The target is NLR family CARD domain-containing protein 3-like, from Eupercaria.

Target sequence: MFHCHTNRNTEVVKDFLRDRSALTLGCFLFRAMMKSLDSKNGHLDLFVRFLHGLSLKSNQRLLAGLLGQTDNSPEIQIQRAINNLKRLNSYKISNSDDISSRYISPDRSINIFHCLTEMNDHSVHQEIQEFLKSENRSEKELSEIQCSALAYMLQMSEEVLDELDTQKYNTSHQGKQRLIPAVRNCRKARRKT

Starting minibinder sequence: SRERAKAIRFMELFELSIRLMDEADDLYEELEENGEDPDKNARYRAIMQELDRIAAQMIALLQ

Predicted starting complex, target first:
Amino acid sequence: MFHCHTNRNTEVVKDFLRDRSALTLGCFLFRAMMKSLDSKNGHLDLFVRFLHGLSLKSNQRLLAGLLGQTDNSPEIQIQRAINNLKRLNSYKISNSDDISSRYISPDRSINIFHCLTEMNDHSVHQEIQEFLKSENRSEKELSEIQCSALAYMLQMSEEVLDELDTQKYNTSHQGKQRLIPAVRNCRKARRKT
Amino acid sequence: SRERAKAIRFMELFELSIRLMDEADDLYEELEENGEDPDKNARYRAIMQELDRIAAQMIALLQ
């Protein structure tokens, strides 16, 4: 059992939670997510999602009162994790940096969306709903990751779209491919078969 | 304090889980690429079981 009742133990707690290495919630969650994205399958997805939900709970129940309002506080680290997930969820394939250039499969993209939900951030869900209500879907650029989230939401939704013409969406070829399952659930696509 | 000890233990378990996830993923990739290896397969399953136990411990610390 690790003890926290001396000046030395206090220093160990500060070192353990300091945002300088892999010792903060934000750093731990980022490392976990990046490892799952590098994985060839989804065997880590559920545990990574669990860690995101648990980090929010731990802040609410255990950590918030202990660390104060520093840059390493659990509250700030949770917001960092949310922001990192949003960056991953909205970026395009590019050759600029590791996050923005990383290929993220449809299943991994959906897990990013689930992690945001576990952390009680619904901004991506709201953006997709606003996109679906818009009259000109060609104006908003969708990342491949966003296309996976959109397709997932349409498949889980009780609402059925009248049509979904993937060629009119402002996204890459891969993004349009990710929308194909949702096309099969639309009224016009279902009637054409 | 008791609450500080729980916070330190929680963060230790959190970090340990990430290190075990790293090892499990490396083992999974090796098993896919090189075929069956009973020792690696046993280690992989042991890690996945340990992650479940760590999850239970972390949940208990929040009670």

All structures and outcomes here are computed rather than measured, so read every effect on binding as a prediction.

## Trial 1: position 14

If the binder is given lysine in place of Phe14, it will likely bind about as well as the template, meaning the best design so far (here, the starting one). In helix 1, Phe14 lies against target Leu25, Phe28, Leu29 and Leu51. With lysine, the binder docks differently: the new residue touches target Met34, forms a salt bridge with Asp38 and hydrogen-bonds to the backbone of Tyr103. The tie therefore does not show that the original hydrophobic patch accepts a charge. Phe14 stays.

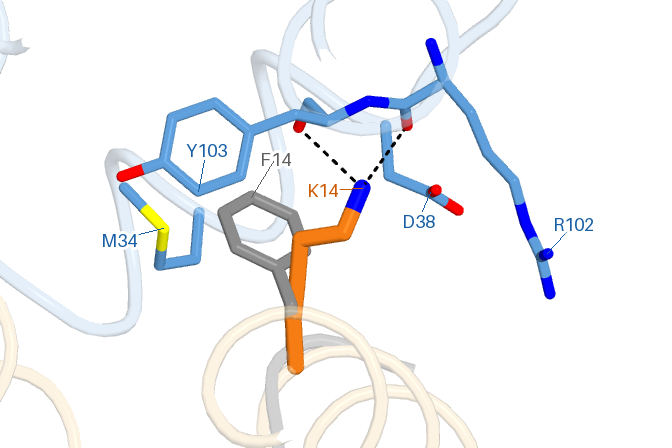
Lysine (orange) in place of Phe14 (gray), with the old binder laid onto the new pose and target Met34, Asp38, Arg102 and Tyr103 in blue. In every panel, a dashed line is a polar contact in that particular model; only those that persist from model to model count as bonds in the text.

## Trial 2: positions 3, 10 and 33

The form with lysine in place of Glu3, isoleucine in place of Phe10 and phenylalanine in place of Glu33 is predicted to perform worse than the template. In the template, Glu3 only grazes target Leu62 and Leu66, Phe10 rests on target Leu54, Ser58 and Leu62, and Glu33 pairs with target Lys40. The variant cannot be placed reliably and is dropped. Lost aromatic packing or charge pairing may contribute, but the effects cannot be separated.

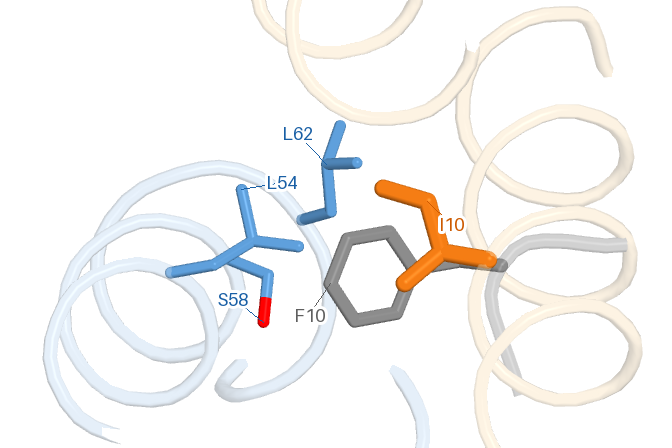
Isoleucine in place of Phe10, with target Leu54, Ser58 and Leu62.

## Trial 3: positions 11, 21 and 59

With phenylalanine in place of Met11, isoleucine in place of Met21 and serine in place of Ile59, the complex is predicted to be less stable. Beforehand, Met11 touches target Thr24, Leu25 and Phe28, Met21 sits among target Ala32, Leu44, Phe47 and Val48, and Ile59 in helix 2 meets target Phe50. No dependable pose emerges afterward. Branched isoleucine may fit poorly, or small, polar serine may leave Phe50 uncovered. The template is unchanged.

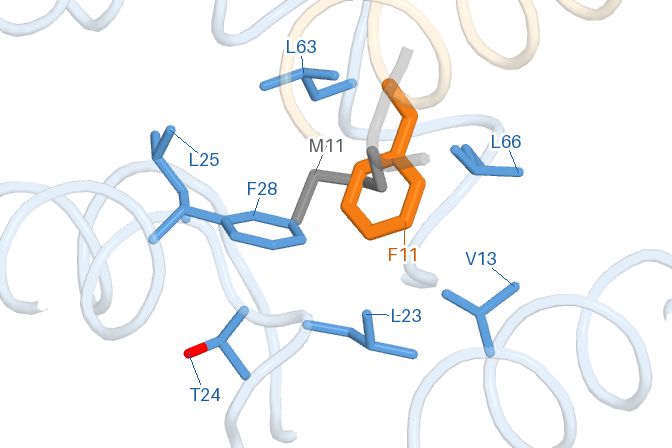
Phenylalanine in place of Met11, with target residues including Thr24, Leu25 and Phe28.

## Trial 4: positions 25, 33 and 62

Introduced into the template, alanine in place of Asp25, leucine in place of Glu33 and glutamate in place of Leu62 produce a large predicted loss in binding. The variant's placement is uncertain, but alanine cannot reproduce Asp25's salt bridge to target Lys35 or its hydrogen bonds to Ser39 and His43. Leucine cannot pair with target Lys40, and glutamate brings a charge where binder Leu62 meets target Leu54, Lys57, Ser58 and Leu62. Any of these could matter, and none is kept.

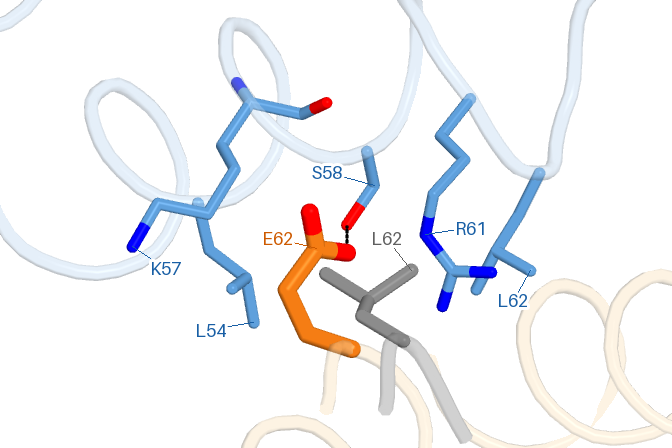
Glutamate in place of binder Leu62, with target Leu54, Lys57, Ser58, Arg61 and Leu62.

## Trial 5: position 62

Once phenylalanine is put in place of Leu62, the binder is expected to grip the target far more loosely than the template does. Leucine fits against target Leu54, Lys57, Ser58 and Leu62, whereas the variant finds no convincing docking position. A rigid ring may be too bulky for this end of helix 2, and leucine is retained.

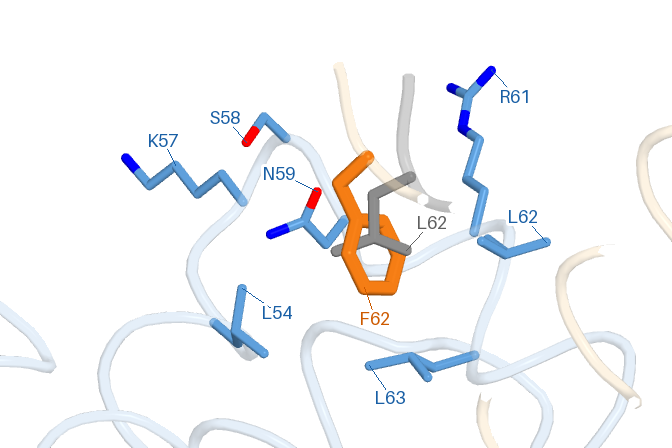
Phenylalanine in place of binder Leu62, with target residues including Leu54, Lys57, Ser58 and Leu62.

## Trial 6: position 62

Given glutamine in place of Leu62, the binder will likely bind much as before. Glutamine keeps touching target Leu54, Lys57 and Ser58 and hydrogen-bonds to Ser58 and the Leu54 backbone, while its own backbone bonds to target Arg61. Elsewhere, binder Phe10 gains target Leu63, but binder Asp26 loses its salt bridge to Lys35. A flexible, neutral side chain apparently can trade some hydrophobic contact for hydrogen bonding here. The template keeps leucine.

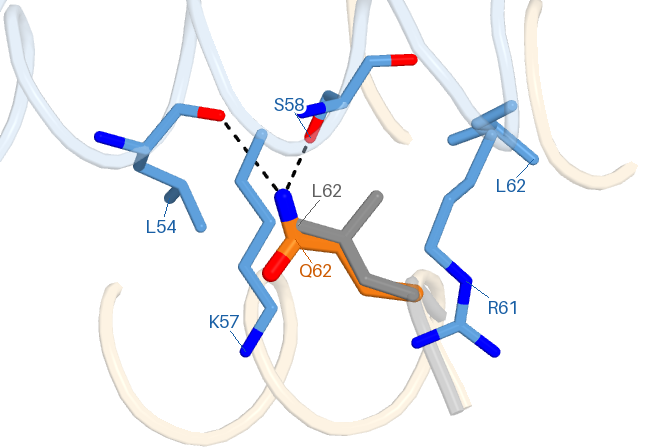
Glutamine in place of binder Leu62, with target Leu54, Lys57, Ser58, Arg61 and Leu62.

## Trial 7: position 18

Against the target, the form with lysine in place of Ile18 is predicted to perform far worse than the template. Ile18, midway along helix 1, leans on target Phe28 and Arg31. The variant has no trustworthy pose, but a positive charge beside Arg31 would plausibly be repelled. The replacement is discarded.

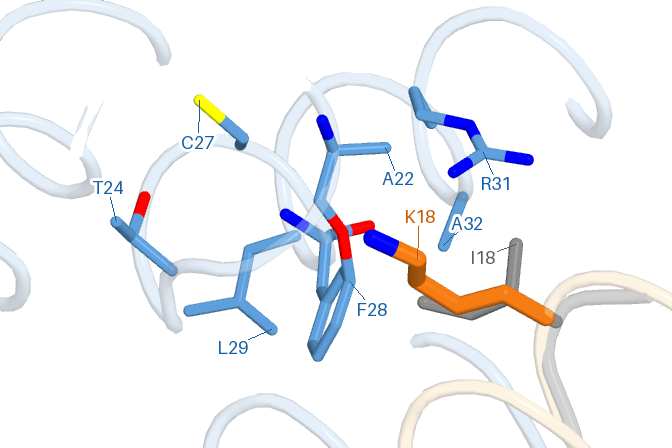
Lysine in place of Ile18, laid onto the earlier design's pose, with target residues including Phe28, Arg31 and Ala32.

## Trial 8: position 6

Following the introduction of leucine in place of Lys6, the modelled complex is far less stable. Lys6, early in helix 1, touches target Leu62, and the variant cannot be positioned with confidence. Leucine would seem to suit that neighbor, so the contacts do not explain the loss. Lys6 stays.

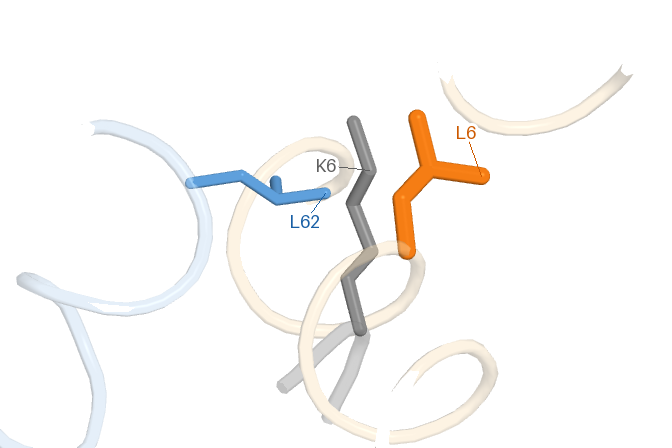
Leucine in place of Lys6, with target Leu62.

## Trial 9: position 47

Introduced into the template, alanine in place of Ile47 produces a predicted gain in binding. Neither side chain at this helix 2 position touches the target consistently. Elsewhere, binder Met21 now reaches target Lys35, and binder Met58 reaches target Leu51. The effect seems indirect, perhaps because a smaller side chain lets the helices settle differently. This design becomes the template.

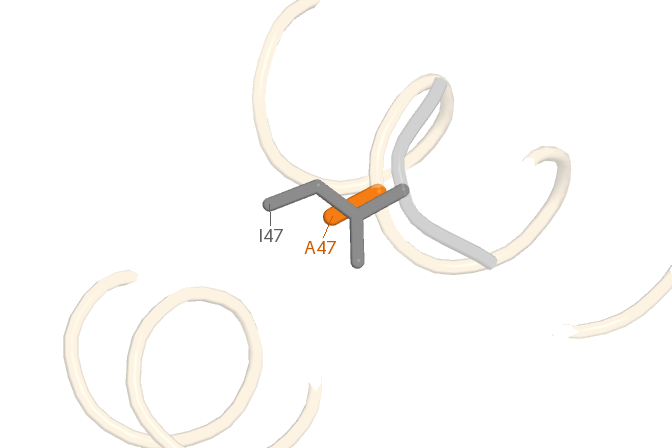
Alanine in place of Ile47, with no target residue near enough to draw.

## Trial 10: position 14

Once isoleucine stands in place of Phe14, the binder is expected to hold the target more loosely than the template does. Isoleucine keeps target Phe28 and Leu51 but loses Leu25 and Leu29. Although hydrophobic, this shorter, branched side chain probably reaches too little of the patch. It is not carried forward.

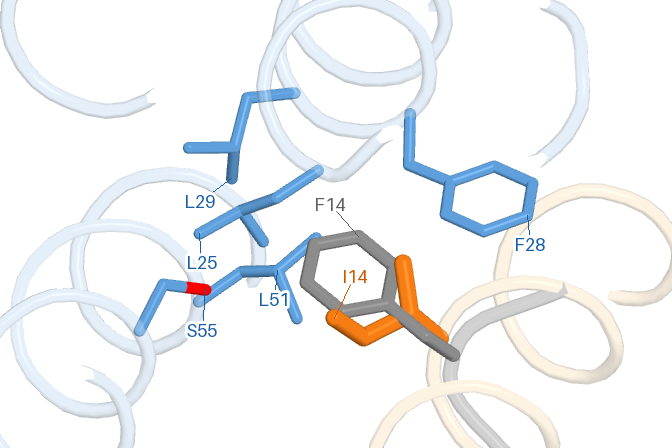
Isoleucine in place of Phe14, with target Leu25, Phe28, Leu29, Leu51 and Ser55.

## Trial 11: position 14

If the binder is given methionine in place of Phe14, it will likely bind the target better. Methionine gives up target Leu25 but holds Phe28, Leu51 and, unlike isoleucine, Leu29. Its long, unbranched chain may combine enough reach with a more adaptable fit than the ring allows. Met14 joins Ala47 in the template.

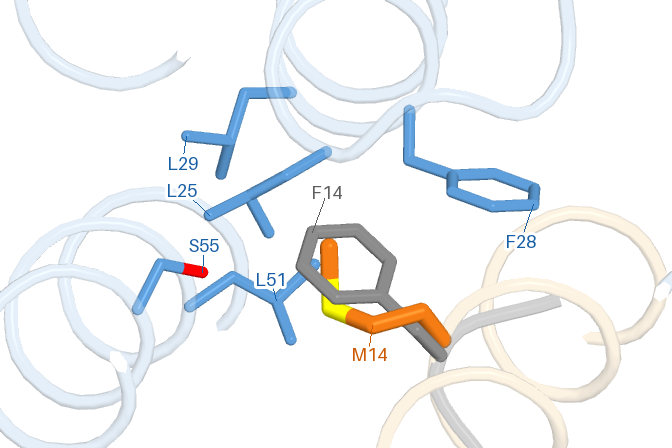
Methionine in place of Phe14, with the old binder laid onto the new pose and target Leu25, Phe28, Leu29, Leu51 and Ser55.

## Trial 12: positions 55, 58 and 62

The form with isoleucine in place of Ala55, phenylalanine in place of Met58 and histidine in place of Leu62 is predicted to perform far worse than the template. Along helix 2, Ile55 adds target Phe47 to the existing Phe50 contact, and Phe58 keeps target Leu51 and Leu54. His62 retains target Ser58 but loses Lys57 and Leu62. On helix 1, Met11 loses target Leu25 and Phe28, and Met14 loses Leu29. Added bulk on one helix may pry the other away, though no single replacement can be blamed. All are dropped.

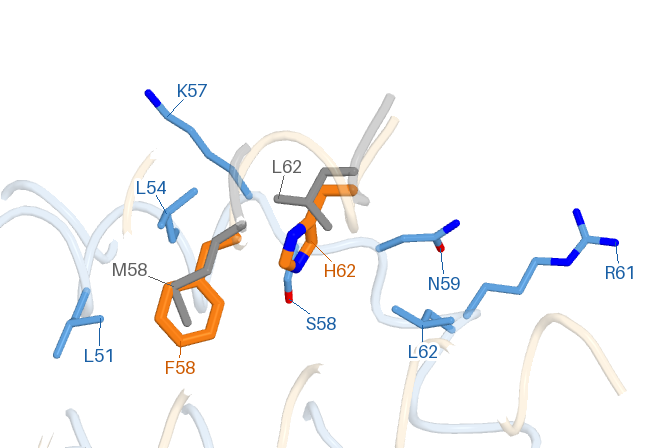
Histidine in place of binder Leu62 and phenylalanine in place of Met58, with target residues including Leu51, Leu54, Lys57 and Ser58.

## Trial 13: position 33

With lysine in place of Glu33, the complex is predicted to be about equally stable. The salt bridge to target Lys40 disappears, and Lys33 finds no lasting partner. That pairing at the end of helix 1 therefore seems to contribute little. The template keeps Glu33.

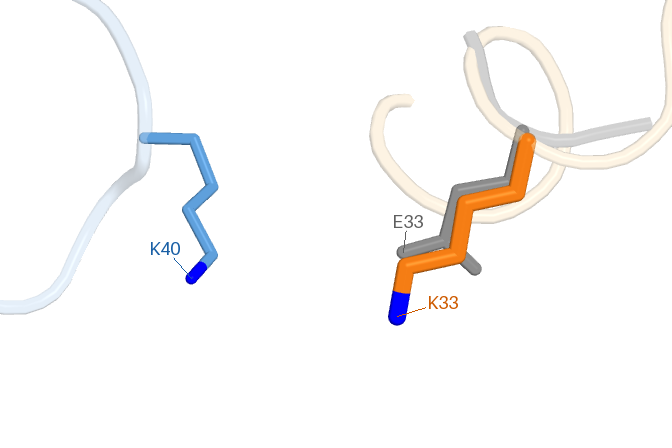
Lysine in place of Glu33, with target Lys40.

## Trial 14: position 11

Introduced into the template, arginine in place of Met11 produces a computed gain in binding. Methionine's contacts with target Leu25 and Phe28 give way to a hydrogen bond with the backbone of target Leu23. Binder Phe10, Met48 and Met58 gain target Leu66, His43 and Phe50, respectively, while binder Arg4, Lys6 and Phe10 lose target Leu66, Leu62 and Ser58. The benefit could come from arginine's long polar reach or from this repacking. Arg11 is carried forward.

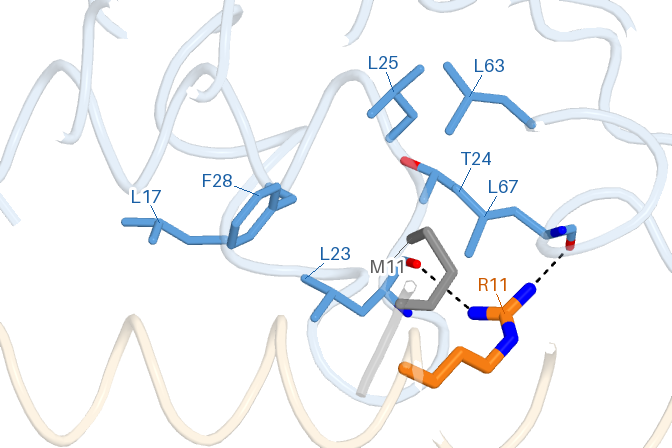
Arginine in place of Met11, with target residues including Leu23, Leu25, Phe28 and Leu67.

## Trial 15: positions 15, 18 and 25

Once it has phenylalanine in place of Glu15, glutamine in place of Ile18 and asparagine in place of Asp25, the binder is expected to grip the target more tightly than the template does. Glu15 only brushes target Leu23, whereas Phe15 lies against hydrophobic target Val12 and Phe16. Gln18 keeps target Phe28 and Lys35 but leaves Arg31. Asn25 still touches target Ser39 and bonds to His43, but exchanges the Ser39 hydrogen bond for one to the Lys35 backbone. Binder Arg11 loses its bond to Leu23 and rests against target Leu67. The new aromatic packing is a plausible contributor, but no variant isolates it. All three replacements are kept.

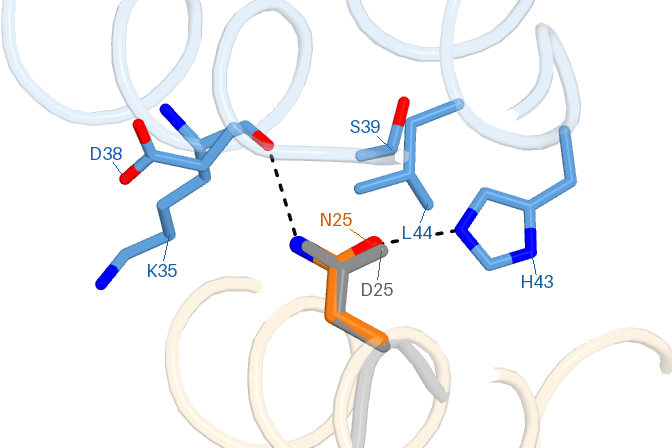
Asparagine in place of Asp25, with the old binder laid onto the new pose and target Lys35, Asp38, Ser39, His43 and Leu44.

## The resulting design

The best design overall carries Arg11, Met14, Phe15, Gln18, Asn25 and Ala47. It is predicted to bind far better than the starting binder, and its interface is modelled with confidence.

Final sequence: SRERAKAIRFRELMFLSQRLMDEANDLYEELEENGEDPDKNARYRAAMQELDRIAAQMIALLQ

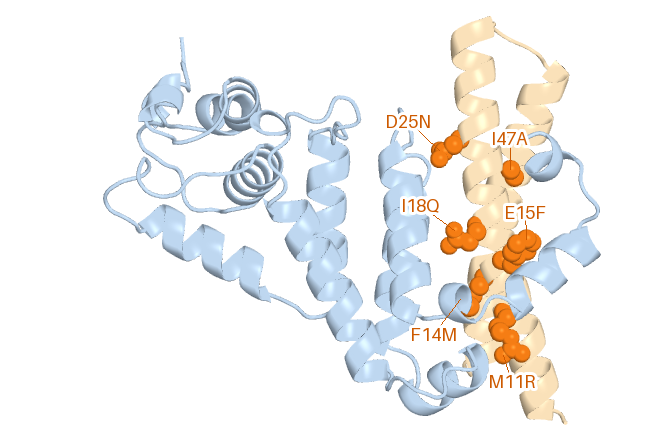
The whole final complex, with the target pale blue, the binder pale orange and side chains that differ from the start as orange spheres.

## What this target wants

The predictions favor a hydrophobic face spanning both binder helices. On helix 1, Phe10 covers target Leu63, Leu66 and Leu67, Met14 meets Phe28 and Leu67, Phe15 reaches Val12 and Phe16, and Met21 sits by Ala32, Leu44 and Phe47. At position 14, flexible methionine is preferred to phenylalanine or isoleucine. On helix 2, binder Leu51, Ile54, Ala55, Met58 and Ile59 cover the target surface around Phe47, Phe50 and Leu54. Away from the interface, binder position 47 does better with small alanine.

Polar contacts complete the modelled site: binder Asp22 pairs with target Lys35, and binder Asn25 and Tyr44 hydrogen-bond to target His43. Position 11 favors long arginine over methionine, position 18 accommodates an uncharged side chain, and binder position 62 accepts leucine or glutamine.

The predictions argue against lysine at binder position 18, leucine at 6, isoleucine at 14 and phenylalanine at 62, and against combining bulkier residues at 55 and 58 with histidine at 62.